The target is 4-hydroxybenzoyl-CoA thioesterase from Alphaproteobacteria. The site is an exposed β-strand edge and the helices and loops beside it, approached here by a 75-residue minibinder.

Target sequence: MDVHIFSQPVTFGDCDPAGIVFYPNVFRWVDAAFHDCLRPAGGHAAICRRLGAVGLGLIDVNARFRSPILDGDRVDLRLSIESWGQRSVSLAYRACVGDKLVFEAREVRALFIKGDAGMTAGDLSPFREMMERQGHG

Starting binder: HKTEEENVEEVKRRYADAENVSFELFRKDGDLYVRVSIAGRNLVKVLYRISRGVLRIVSASITPNPATGFNVFFQ

The two are predicted to dock like this:
């Protein structure tokens, strides 16, 4: 079930000389979609202050490319929550131009807390509860 | 159209400024694949496929580098 939909217009600046989207931009768009999803709850900084965290950061990210994305396309990214762990969440992204799937991505994110020995992954339950309330209301 | 060799050189050129980069070439189903591995603060892997003179990206991943310990990825 999609939690959020984020639309990204593609411009020439996003593309290599062959006119195909330069792959690191896909990761930038995926990250933007995640943070856009957090906007109704006040955004990343406000959420982290509320939860006593440094950030909702990445543990892992990957993408599978299905079709070229061209200058002038509009990419609709559909974010869903794949699974909840105690200290991490797996997010899935399906990116389409019209009906055509152009890429899929997956992220694993954690709530990073500053401790005495550096950064650690905190209990994600408060963030999960916040997200579930946001999706209902 | 570019030859396979020209496409492989294009991939290598894209990473000419990267440190600790390696390239692995292999064939699957008649196509030539180039796997790019970059070992830095994070491990970056990018897979390209060359088919009928056309270079396409297949997948990419960024994971923590075990040699650098636990890392917080960029946002």
């Amino acid at each position: 079930m999609d939690v959020h939909i984020f639309s990204q217009p593609v411009t020439f600046g996003d593309c290599d000389p062959a006119g195909i989207v330069f792959y690191p931009n896909v990761f930038r768009w995926v990250d933007a979609a995640f943070h856009d999803c957090l906007r109704p709850a006040g955004g990343h900084a406000a959420i982290c202050r509320r939860l006593g965290a440094v950030g909702l950061g990445l543990i892992d990210v990957n993408a599978r490319f299905r079709s070229p994305i061209l200058d002038g396309d509009r990419v609709d990214l559909r974010l869903s929550i794949e699974s909840w762990g105690q200290r991490s969440v797996s997010l899935a992204y399906r990116a389409c131009v019209g009906d055509k799937l152009v890429f899929e991505a997956r992220e694993v994110r954690a709530l990073f807390i500053k401790g005495d020995a550096g950064m650690t992954a905190g209990d994600l339950s408060p963030f999960r509860e916040m997200m579930e309330r946001q999706g209902h209301g | 159209h570019k030859t396979e060799e020209e496409n492989v050189e294009e991939v290598k050129r894209r990473y000419a400024d990267a440190e600790n980069v390696s390239f692995e070439l292999f064939r699957k189903d008649g196509d030539l694949y180039v796997r790019v591995s970059i070992a830095g603060r994070n491990l970056v892997k990018v897979l390209y496929r060359i088919s009928r003179g056309v270079l396409r990206i297949v997948s990419a991943s960024i994971t923590p580098n075990p040699a650098t310990g636990f890392n917080v990825f960029f946002q």

The effects on binding, like the structures behind them, are computed rather than measured and may be mistaken.

In the starting design, the binder's strand 4 pairs with the target's edge: binder V58, A60 and I62 form backbone hydrogen bonds with target F65, A63 and V61, respectively. Nearby, the target presents the aromatic Y23 and F27 in a helix, and D16 and I20 in a loop. Each candidate is compared with the reference, the best design so far, beginning with this one.

## Candidate 1: Y15H

What happens when tyrosine in the binder's helix 1 becomes the smaller histidine?

Result: The modelled interaction gets stronger, and Y15H enters the reference. Tyrosine hydrogen-bonds to target Y23, whereas histidine rests against it. Binder A60 also gains contact with target F65, and binder I62 with target F27, so closer packing may outweigh the lost hydrogen bond.

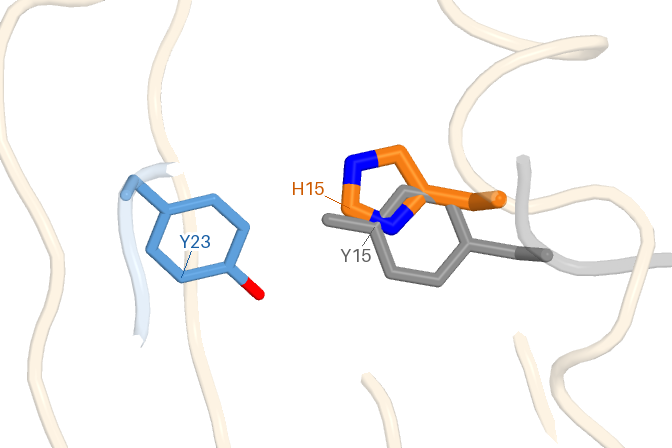
Y15H beside target Y23, with the old side chain gray, the new one orange and the target blue. The close-ups each come from a single predicted structure, whose polar contacts are dashed; the text follows the consensus of the predictions, so the two can differ.

## Candidate 2: H15I

How does a branched hydrocarbon fare at the same position?

Result: H15I performs about the same in silico, so histidine stays. Isoleucine only grazes target Y23, but binder V44 now meets that ring and binder R14 reaches target I20. These gains may offset the losses, which include the backbone hydrogen bond from binder F73 to target L58.

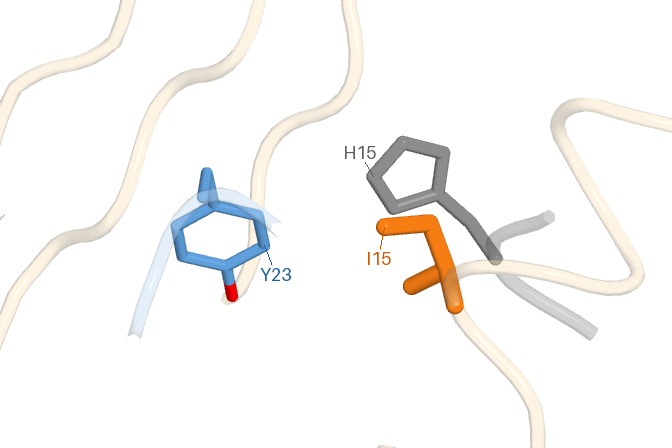
H15I beside target Y23.

## Candidate 3: A60G

What does removing a methyl group from strand 4 do?

Result: A60G underperforms badly in silico, with no reliable bound arrangement. Alanine's methyl nestles against target Y23, F27 and F65. Glycine lacks it, and its flexibility probably also loosens the pairing with target A63.

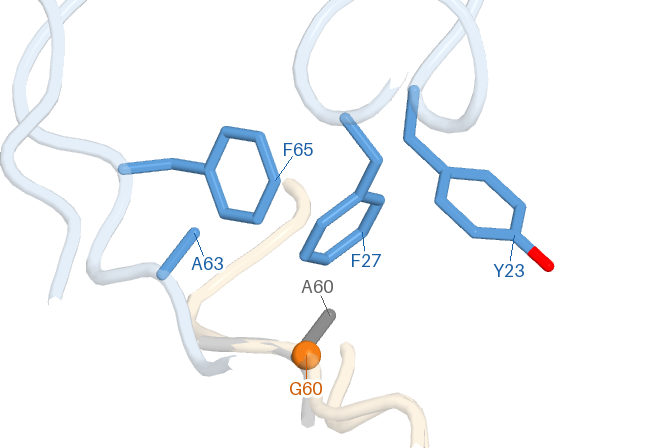
A60G with target Y23, F27, A63 and F65.

## Candidate 4: A60L

What if that alanine becomes leucine instead?

Result: The modelled interaction gets weaker. Leucine keeps the backbone bond to target A63 and contact with Y23, but loses F27 and F65. Binder S59 and F73 also lose contacts, suggesting that the bulk disturbs the fit along the edge.

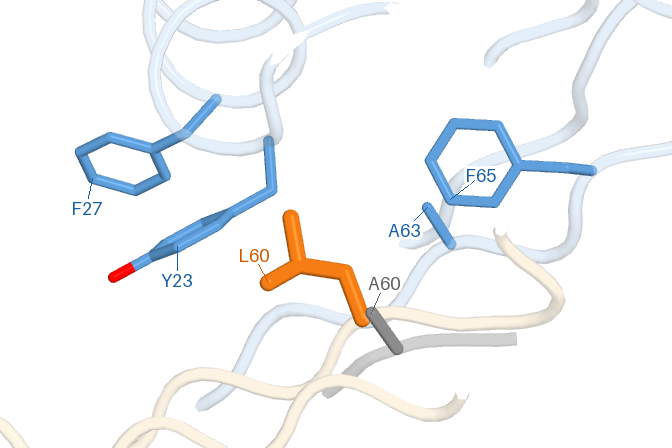
A60L with target Y23, F27, A63 and F65.

## Candidate 5: T63Y

Does an aromatic ring farther along strand 4 make a difference?

Result: T63Y leaves the modelled interaction essentially unchanged and is not kept. Like threonine, tyrosine only brushes target I59 and D60, so the ring apparently finds little to grip.

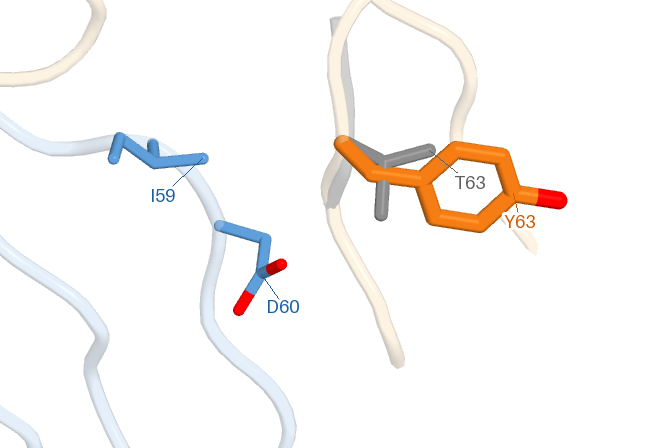
T63Y near target I59 and D60.

## Candidate 6: A60T

How does threonine, a residue common in strands, suit binder position 60?

Result: The modelled interaction gets much weaker, and no convincing placement emerges. Threonine's branch and hydroxyl may fit poorly where alanine meets the target's aromatic rings.

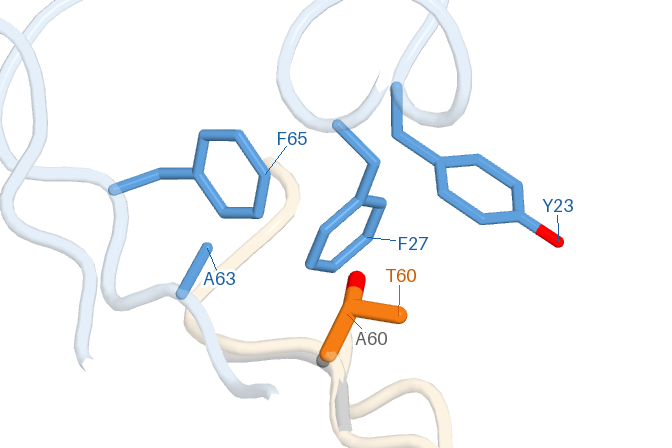
A60T with target Y23, F27, A63 and F65.

## Candidate 7: R14K

Does it matter which positive side chain occupies position 14 in helix 1?

Result: R14K outperforms the reference in silico and is carried forward. Arginine has no lasting target contact in the reference, while lysine forms a salt bridge with target D16. Since both are positive, the benefit probably comes from how the charge is placed.

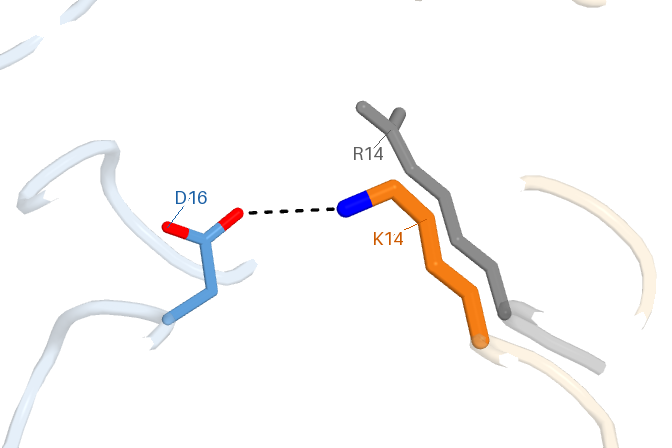
R14K beside target D16.

## Candidate 8: I57Y

What follows from replacing this strand 4 isoleucine with tyrosine?

Result: I57Y underperforms in silico. Isoleucine lies against target F65; tyrosine keeps that contact, adds I20 and Y23, and hydrogen-bonds to the Y23 backbone. The contacts do not explain the decline, a reminder that touching more of the target need not improve a design.

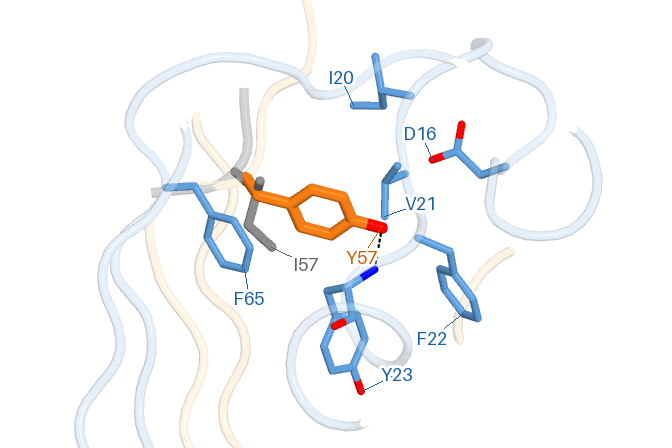
I57Y with target residues including I20, Y23 and F65.

## Candidate 9: F73I

How does isoleucine compare with phenylalanine in the binder's C-terminal loop?

Result: With F73I the modelled interaction gets stronger, making this the reference. In the preceding reference, phenylalanine merely skims target G57, L58 and F112. Isoleucine fits against target L58, I59, D60 and V61 and makes a backbone hydrogen bond with L58. The smaller side chain seems to let the loop settle onto the strand.

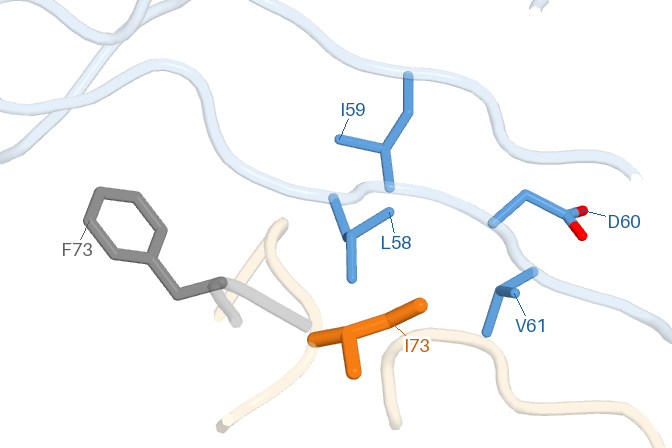
F73I with target L58, I59, D60 and V61, the old binder overlaid on the new pose.

## Candidate 10: I57R

What does a long, charged side chain do at binder position 57?

Result: I57R underperforms by a wide margin in silico and cannot be placed with confidence. Isoleucine here touches target I20 and F65, nonpolar neighbors that probably cannot compensate for taking a charge out of water.

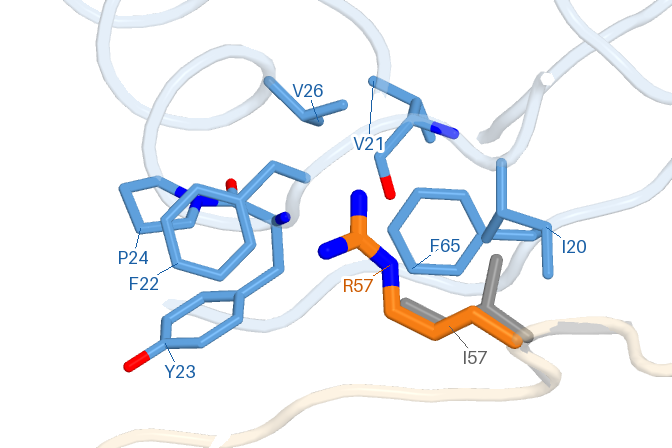
I57R overlaid on the earlier design's pose, near target residues including I20, Y23 and F65.

## Candidate 11: I38V

What is the effect of trimming one carbon from an isoleucine in strand 2?

Result: I38V is about level with the reference in silico and is set aside. Isoleucine hardly reaches target Y23 and valine makes no consistent contact, suggesting a peripheral position.

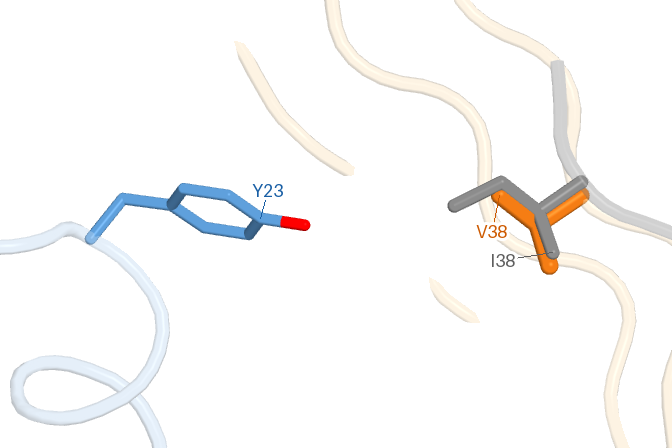
I38V near target Y23.

## Candidate 12: I62D

How does aspartate fare at position 62 of strand 4?

Result: The modelled interaction gets far weaker, leaving no dependable pose. Isoleucine presses against target F27 and V61 while its backbone pairs with V61. Aspartate would put a charge on this hydrophobic patch and is a poor strand former; either could contribute.

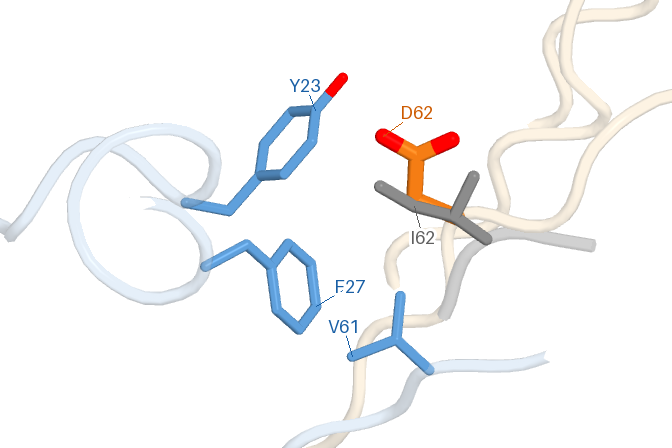
I62D overlaid on the earlier design's pose, with target Y23, F27 and V61.

## Candidate 13: A60T

How does A60T behave now that the reference includes R14K and F73I?

Result: It underperforms in silico again, though less severely. This time threonine keeps the backbone bond to target A63 and the contacts with Y23 and F27, and adds F65. However, binder I62 loses its packing against target V61, so accommodating the branch may cost some fit nearby.

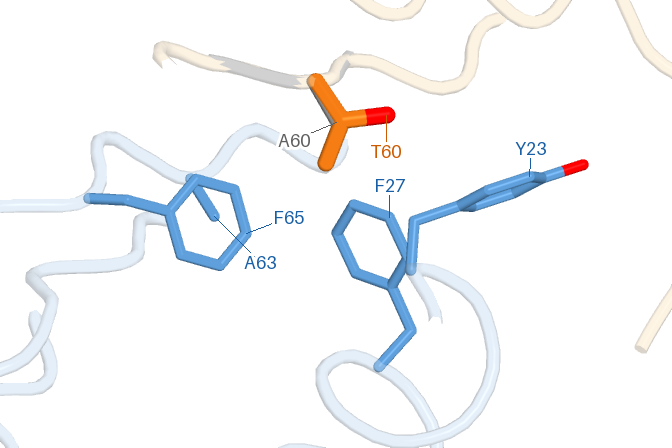
A60T among target Y23, F27, A63 and F65.

## Candidate 14: F23Y

What comes of adding a hydroxyl to the binder's own residue 23, in strand 1?

Result: The modelled interaction holds about steady, and F23Y is not adopted. Neither ring stays in contact with the target, which likely accounts for the indifference.

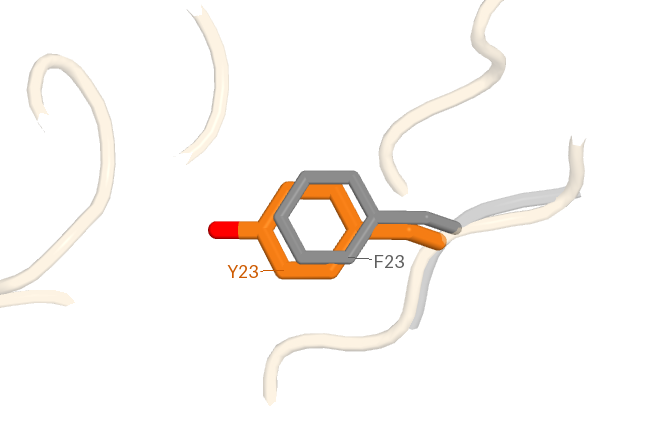
Binder F23Y, with no target residue close enough to draw.

## Candidate 15: S59K

What happens when this serine in strand 4 becomes lysine?

Result: S59K roughly matches the reference in silico, so serine remains. Both residues lie against target R64. Lysine brings a positive charge close to that arginine, but its flexible tip may stay hydrated enough to soften the repulsion.

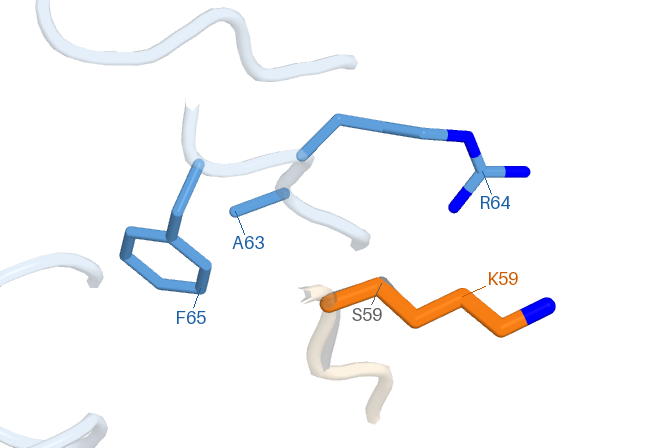
S59K with target A63, R64 and F65.

## Candidate 16: L55V

Does shortening this strand 4 leucine to valine matter?

Result: L55V makes little difference to the modelled interaction, and leucine is retained. Either side chain reaches target I20, and in the variant binder K14 touches it too, so this spot appears to accept both sizes.

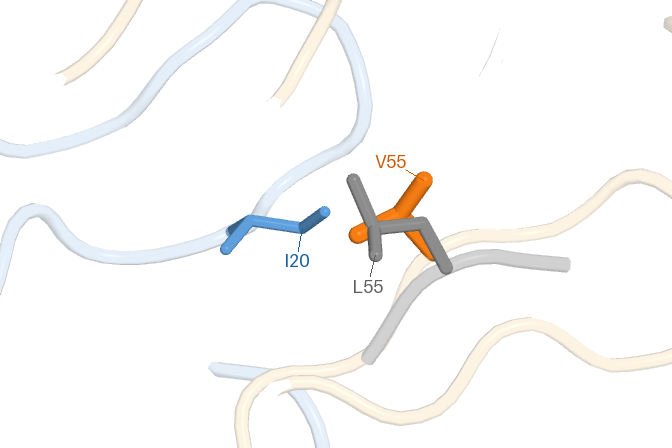
L55V beside target I20.

## What the predictions favor

The best design in the series is candidate 9, which combines Y15H, R14K and F73I. It far outperforms the start in silico, and its interface is predicted with confidence.

Final binder: HKTEEENVEEVKRKHADAENVSFELFRKDGDLYVRVSIAGRNLVKVLYRISRGVLRIVSASITPNPATGFNVIFQ

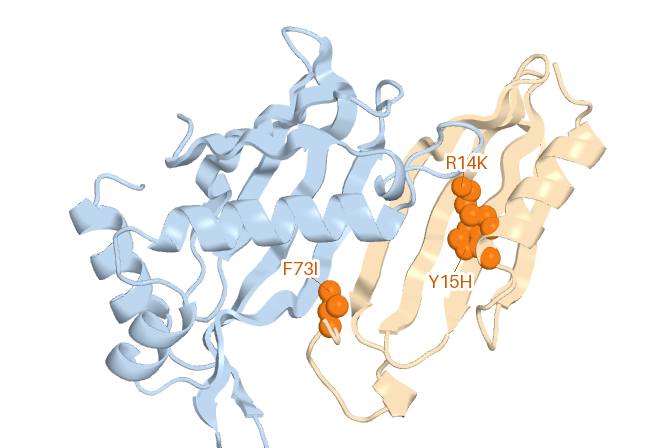
The final complex, with the target pale blue, the binder pale orange and the side chains changed by Y15H, R14K and F73I as orange spheres.

The predictions favor a binder strand that pairs with target F65, A63 and V61 through positions 58, 60 and 62, with compact hydrophobic side chains facing the target's aromatic patch. Binder position 60 does best with alanine, ahead of glycine, leucine and threonine. Positions 57 and 62 favor isoleucine over the alternatives tried: avoid arginine or tyrosine at 57 and aspartate at 62.

Around this core, the models prefer histidine at binder position 15 against target Y23, lysine at 14 to pair with target D16, and isoleucine at 73 to seat the loop along target L58 to V61. The changes tried at binder positions 23, 38, 55, 59 and 63 matter little, and isoleucine does about as well as histidine at 15. Overall, predicted binding here depends more on a side chain's size and polarity suiting its spot than on how much of the target it touches.